The target is an ABM domain-containing protein from the Terrabacteria group.

Target sequence: MLARVARYEVDSDRIGEAVTAFGEAAKEIEELEGFAGGYVLVDHEDGRTMTLTLWENFAALENSERSAGKLRREAASSVGGTVLSVEKFEIAQELTARSSRV

Starting minibinder: MSEKAREAIEKFLAIYRKLRKKKKNGEEVSDEEYKKFFYAESAAKKALKKLGFDVDREDVEPPEGVDPLSYQAVKDSLKLLGIEEQ

All structures and changes in binding described here were computed, and none was measured.

In this binder, D31S/Y34R/E61Q was predicted to reduce binding sharply. The binder's D31 had hydrogen-bonded to the backbone of target F58 and A59, Y34 had lain against F58, A59 and E62 and bonded to N63, and E61 had formed salt bridges with R66 and R73. The variant could not be placed reliably on the target, so its contacts were unknown and no single swap could be blamed. The starting design stayed.

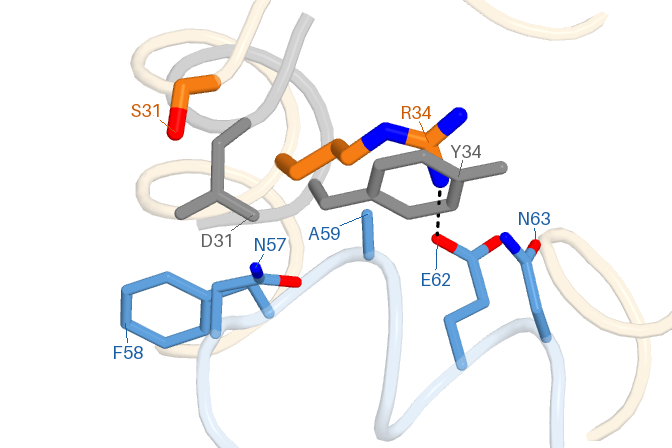
Y34R and D31S near target N57, F58, A59, E62 and N63, with old side chains gray, new ones orange and target residues blue. Throughout, dashed lines are the polar contacts of just the one model drawn; the text goes by what most predictions agree on, which may be fewer bonds.

With S70D, predicted binding weakened relative to the starting design. The serine, in the binder's third helix, had only grazed target K88. The aspartate made no lasting contact despite its complementary charge, and binder E58 stopped resting against target R73. The swap was dropped.

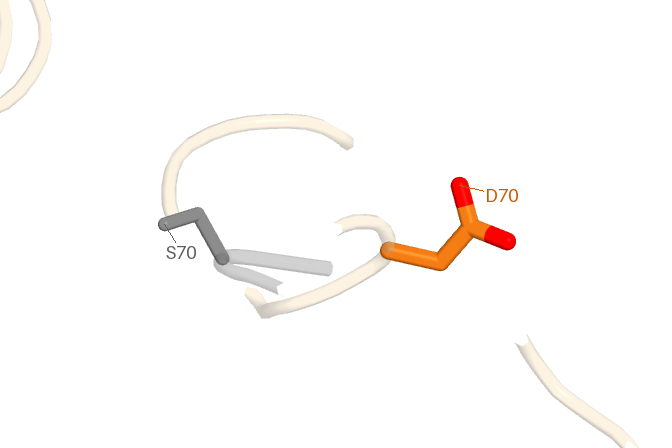
S70D, with the old binder laid onto the new pose and no target residue near enough to draw.

For binding to the target, N25A/S42Q/E58D was predicted to be beneficial. Binder position 25 stayed out of the interface, while Q42 in the second helix reached the backbone of target K88, a hydrogen bond the serine had not made. In the loop, D58 kept the glutamate's salt bridges to target R72 and R73 and added contact with V86, though it sat near the like-charged E65. Either interface swap could have helped, and all three were carried forward.

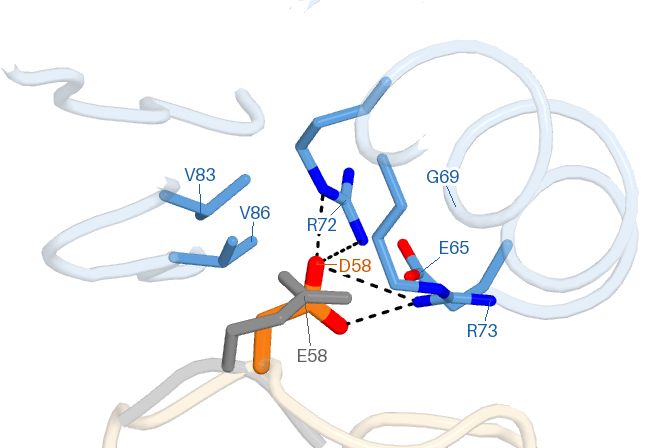
E58D among target E65, G69, R72, R73, V83 and V86.

As for F37V/Q42L/D58Q, the modelled binder ended up binding far worse than the best design so far. V37 lost the phenylalanine's contact with target E62, and L42 could not hydrogen-bond to the K88 backbone. Neutral Q58 bonded to target E65 and R72 but gave up the salt bridges to R72 and R73. The lost polar contacts were a plausible cause, and the variant was discarded.

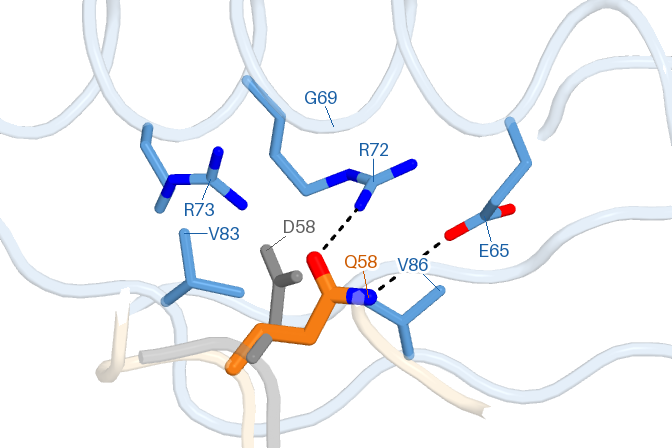
D58Q beside target E65, G69, R72, R73, V83 and V86.

When F38Y/D58K/E61T was applied, predicted binding went down, and the swaps were not kept. Binder F38 had nestled among target F58, L61, K88 and F89. The tyrosine held on to F58 and L61 but traded the others for L2 and a hydrogen bond to the E90 backbone. K58 lost all stable contact, as might be expected of a positive charge facing arginines. Binder position 61 was marginal before and after.

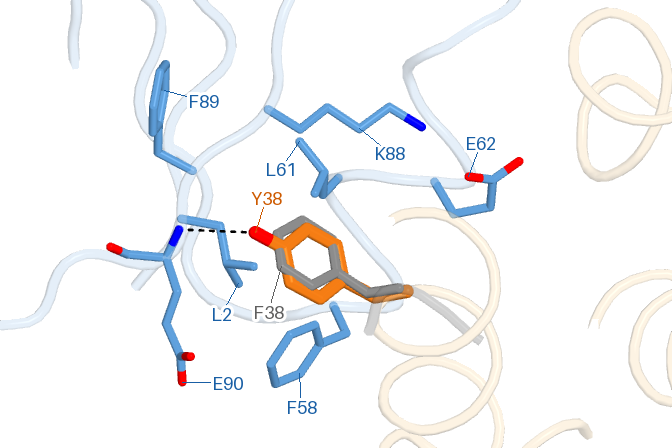
F38Y with target L2, F58, L61, E62, K88, F89 and E90.

Variant E41D came out at predicted parity with the best design so far. The shorter acid, on the binder's second helix, kept the salt bridge to target K88 and was no longer close to the negative E62. Relieving that repulsion brought no evident gain, so E41 stayed.

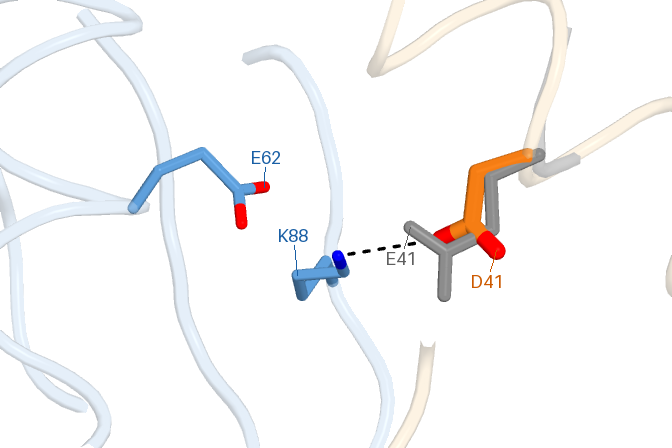
E41D near target E62 and K88.

In this binder, F37L did not appreciably alter predicted binding. The leucine lost the ring's contact with target E62, while neighbouring binder F38 picked up target L2. The ring at 37 therefore looked dispensable, although it was retained.

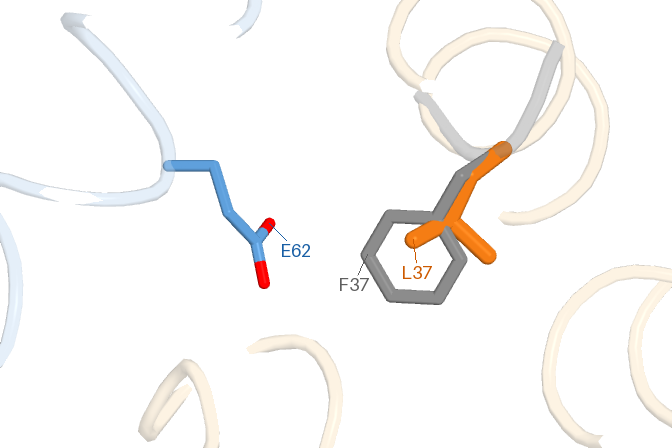
F37L next to target E62.

With D67S, predicted binding improved on the best design so far. The aspartate, in the loop before the binder's third helix, had no stable partner, and the serine only brushed target R66, so direct contacts did not explain the gain. Removing a negative charge near target E62 and E65 may have helped. S67 was carried forward.

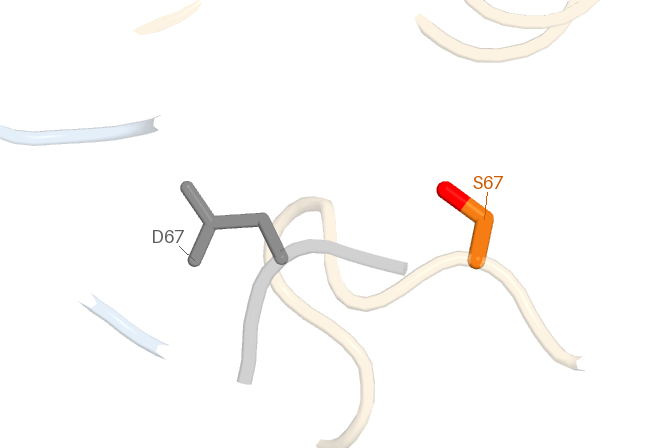
D67S, with the old binder laid onto the new pose and no target residue within drawing range.

For binding to the target, S70D on this updated background was predicted to be strongly detrimental. The serine had lightly touched target E62 and K88, and the aspartate held neither. Binder D56 shifted from target E87 toward V86, R57 and D59 met target L84 and T82, and D31 lost target N57. The scattered changes suggested that the binder had slid to accommodate the swap, which was rejected.

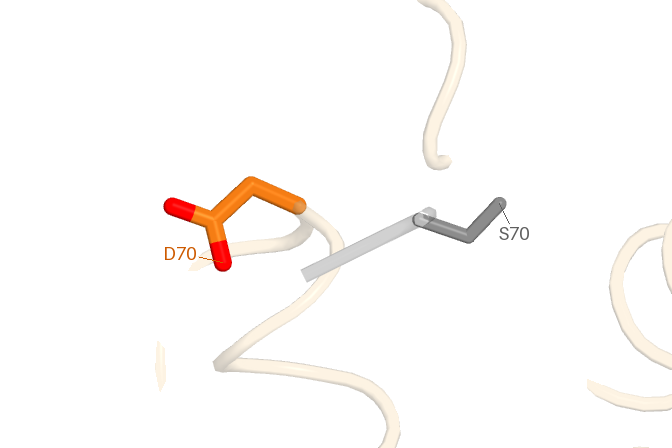
S70D, shown by laying the old binder onto the new pose, with no target residue close enough to appear.

As for D56W, the binder ended up with weaker predicted binding, and D56 stayed. Both residues paired backbone to backbone with V86 on a target strand. The tryptophan also lay across S85, V86 and E87 and removed the aspartate's like-charge encounter with E87. These contacts looked favorable and did not account for the loss. Perhaps the binder's loop was better shaped by a small polar residue.

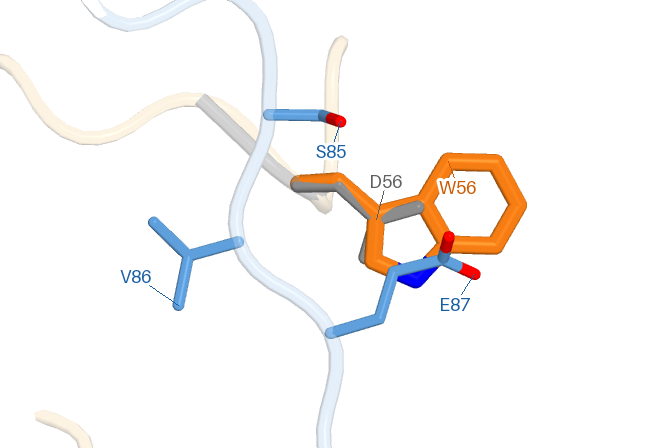
D56W along target S85, V86 and E87.

When S70T was applied, predicted binding fell steeply. Like the serine, the threonine only skimmed target E62 and K88. Binder L69 gained contact with target E65, and binder K23 lost a hydrogen bond to N63, modest changes for so large a drop. Taken with the aspartate results, this suggested little room at position 70 for anything larger than serine, which remained.

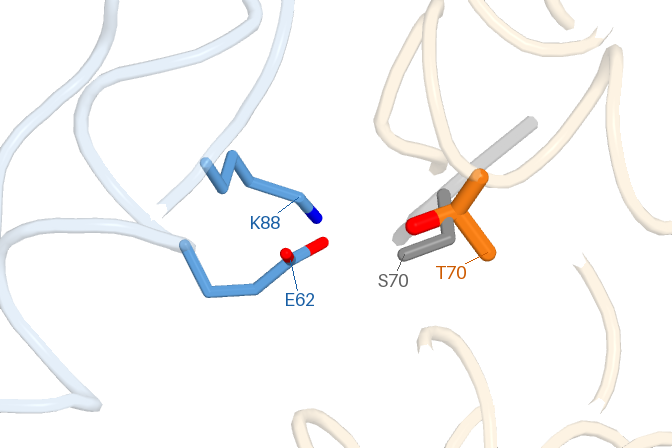
S70T near target E62 and K88.

Variant P62E showed about the same predicted affinity as the best design so far. The proline's backbone hydrogen bond to target R66 disappeared, as did binder P68's contact with that arginine, and the new glutamate found no partner. Binder S70 gained a hydrogen bond to the target's E62, possibly offsetting the losses. The swap was not adopted.

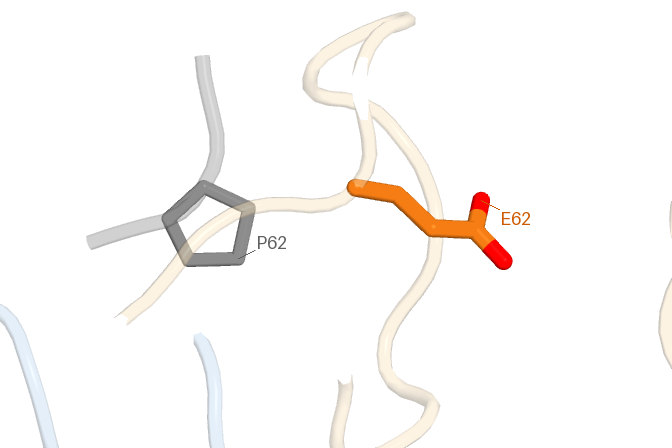
P62E, with the old binder laid onto the new pose and no target residue near enough to show.

In this binder, D31Q/D58E/E61I was predicted to reduce binding greatly, and it was set aside. Q31 kept the hydrogen bonds to the backbone of target F58 and A59 and added one to N57. E58 kept its salt bridges but no longer sat snugly against target R73 and V83, while I61 lost the glutamate's salt bridge to R73. A looser hold around R73 may have mattered, though no swap was isolated.

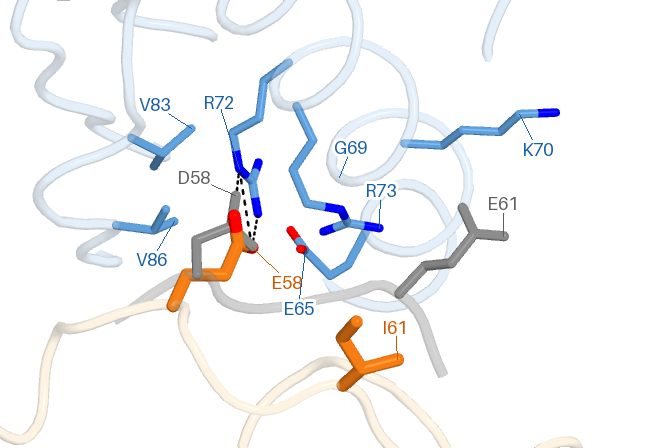
D58E and E61I with target E65, G69, K70, R72, R73, V83 and V86.

With P62A, predicted binding strengthened relative to the best design so far. The alanine itself hardly touched target R66, but the backbone hydrogen bond to that arginine passed to binder P63. Binder V60 settled against target R73, and the S67 backbone bonded to target E62, while K23 lost target N63 and L69 lost E62. The loop seemed to have found a better fit, although removing the proline was not enough in itself, since glutamate had given no gain. A62 was carried forward.

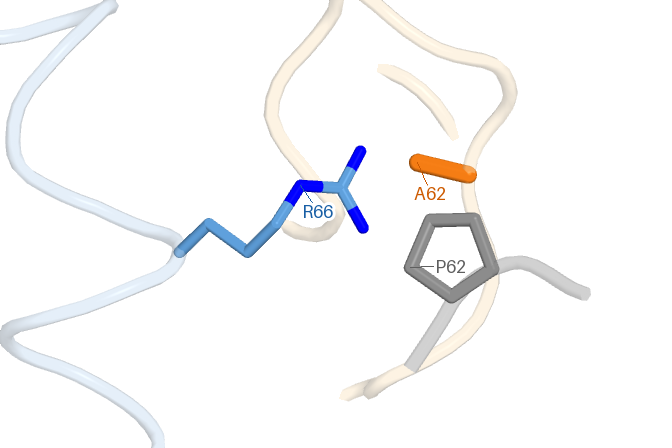
P62A near target R66, with the old binder laid onto the new pose.

For binding to the target, K35V/D56L/S67Y was predicted to be very detrimental. V35 still touched target F58, and L56 preserved the backbone pairing with V86. Y67 leaned on target E62, but the serine's hydrogen bonds to it were gone. Binder P68 met target E65, while D31 came away from N57 and F58. Bulk at 56 or 67 may have unseated the binder, and none of the swaps was kept.

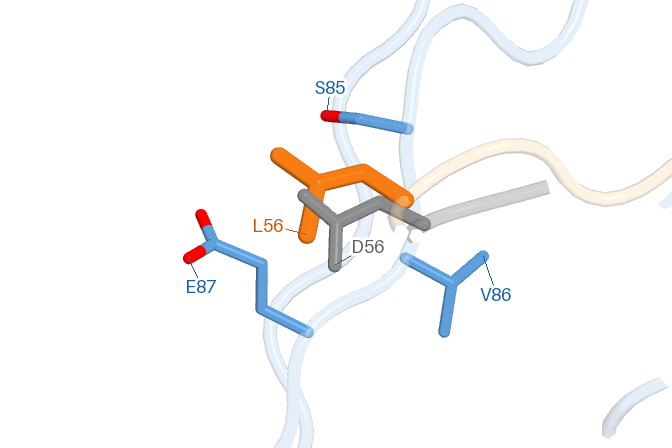
D56L beside target S85, V86 and E87.

As for Y39Q, the modelled binder ended up binding about as well as before. The tyrosine, on the second helix, had rested against target F58 and hydrogen-bonded to E90, and the glutamine did neither. Those contacts apparently contributed little, but with nothing gained, Y39 stayed.

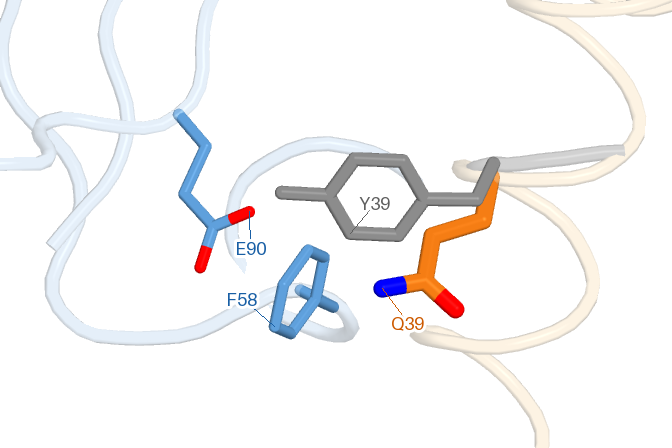
Y39Q with target F58 and E90.

When K35G/E41R/D59L was applied, predicted binding dropped a long way. G35 had almost no contact with target F58, and glycine can also destabilize a helix. R41 formed a salt bridge with target E62 but set a positive charge against K88, the glutamate's former partner. Binder position 59 remained peripheral. Hydrogen bonds from the binder's S67 backbone to E62 and from S70 to K88 vanished, so the charge reversal may have disturbed its neighbours. The variant was discarded.

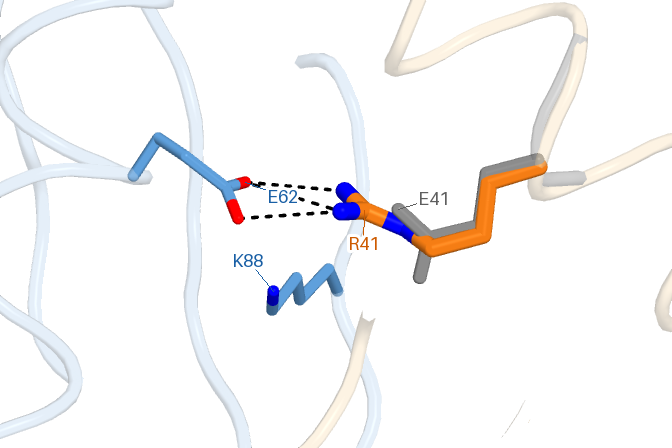
E41R near target E62 and K88.

Variant D31W/E41D/D58E gave a large predicted loss of affinity and was dropped too. W31 touched target N57 and F58 but lacked the aspartate's hydrogen bonds to the F58 and A59 backbone. D41 and E58 kept their salt bridges, while binder S67 and S70 lost their bonds to target E62 and binder K45 approached the like-charged K88. E41D alone had been neutral earlier, which made the other swaps the likelier causes.

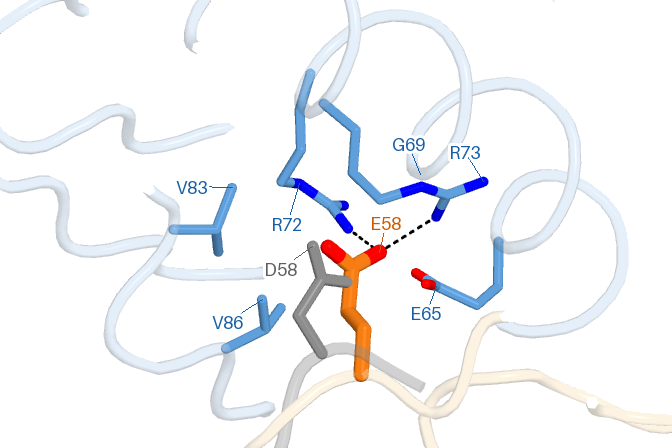
D58E facing target E65, G69, R72, R73, V83 and V86.

In this binder, K35F/D58E/A62N was predicted to reduce binding severely. The swapped positions kept their partners, with F35 against target F58, E58 bridging R72 and R73, and N62 just reaching R66. However, binder P63 and V66 lost their backbone hydrogen bonds to R66, and S67 lost a bond to target E62, though K23 regained N63. A displaced loop was a possible explanation, and the swaps were not kept.

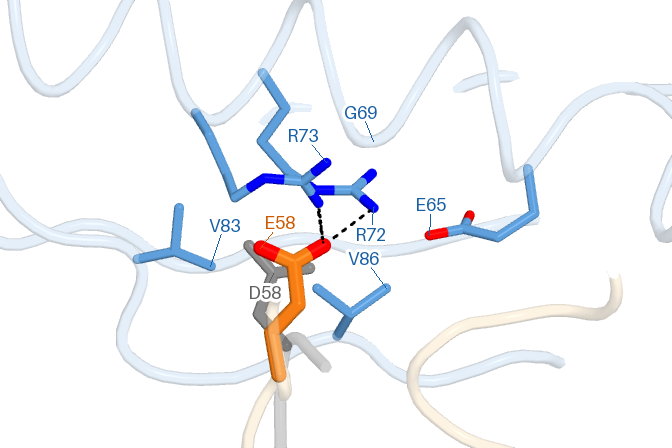
D58E surrounded by target E65, G69, R72, R73, V83 and V86.

The best design overall carried N25A/S42Q/E58D/P62A/D67S. It had a confidently modelled interface and was predicted to bind far better than the starting design.

Final sequence: MSEKAREAIEKFLAIYRKLRKKKKAGEEVSDEEYKKFFYAEQAAKKALKKLGFDVDRDDVEAPEGVSPLSYQAVKDSLKLLGIEEQ

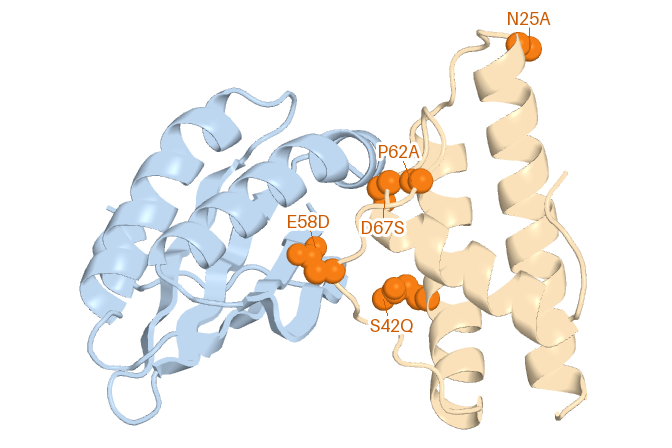
The whole final complex, with the target pale blue, the binder pale orange and side chains that differ from the start as orange spheres.

The predictions favored a binder whose second helix covered the target surface around F58 and L61, with aromatic rings at binder positions 34 and 38 and D31 bonding to the backbone of target F58 and A59. They also favored an acid of either length at 41 for target K88 and a glutamine at 42 to reach its backbone. Apart from the length of that acid, these preferences came from combined swaps and were tentative. The rings at binder 37 and 39 could each be replaced at little predicted cost.

In the binder's loop, the predictions favored an acid at 58 facing target R72 and R73, preferably aspartate. Every variant that replaced D58 fared worse, though always alongside other swaps. Single swaps gave clearer support for aspartate over tryptophan at 56, where the backbone paired with target V86, and for alanine at 62 and serine at 67 and 70. These last small residues appeared to let the binder's backbone bond to target R66 while the serines engaged E62 and K88. The changes to avoid, on these predictions, were bulk at 56, a positive charge at 41 or 58, an acid at 67 and, most clearly, aspartate or threonine at 70.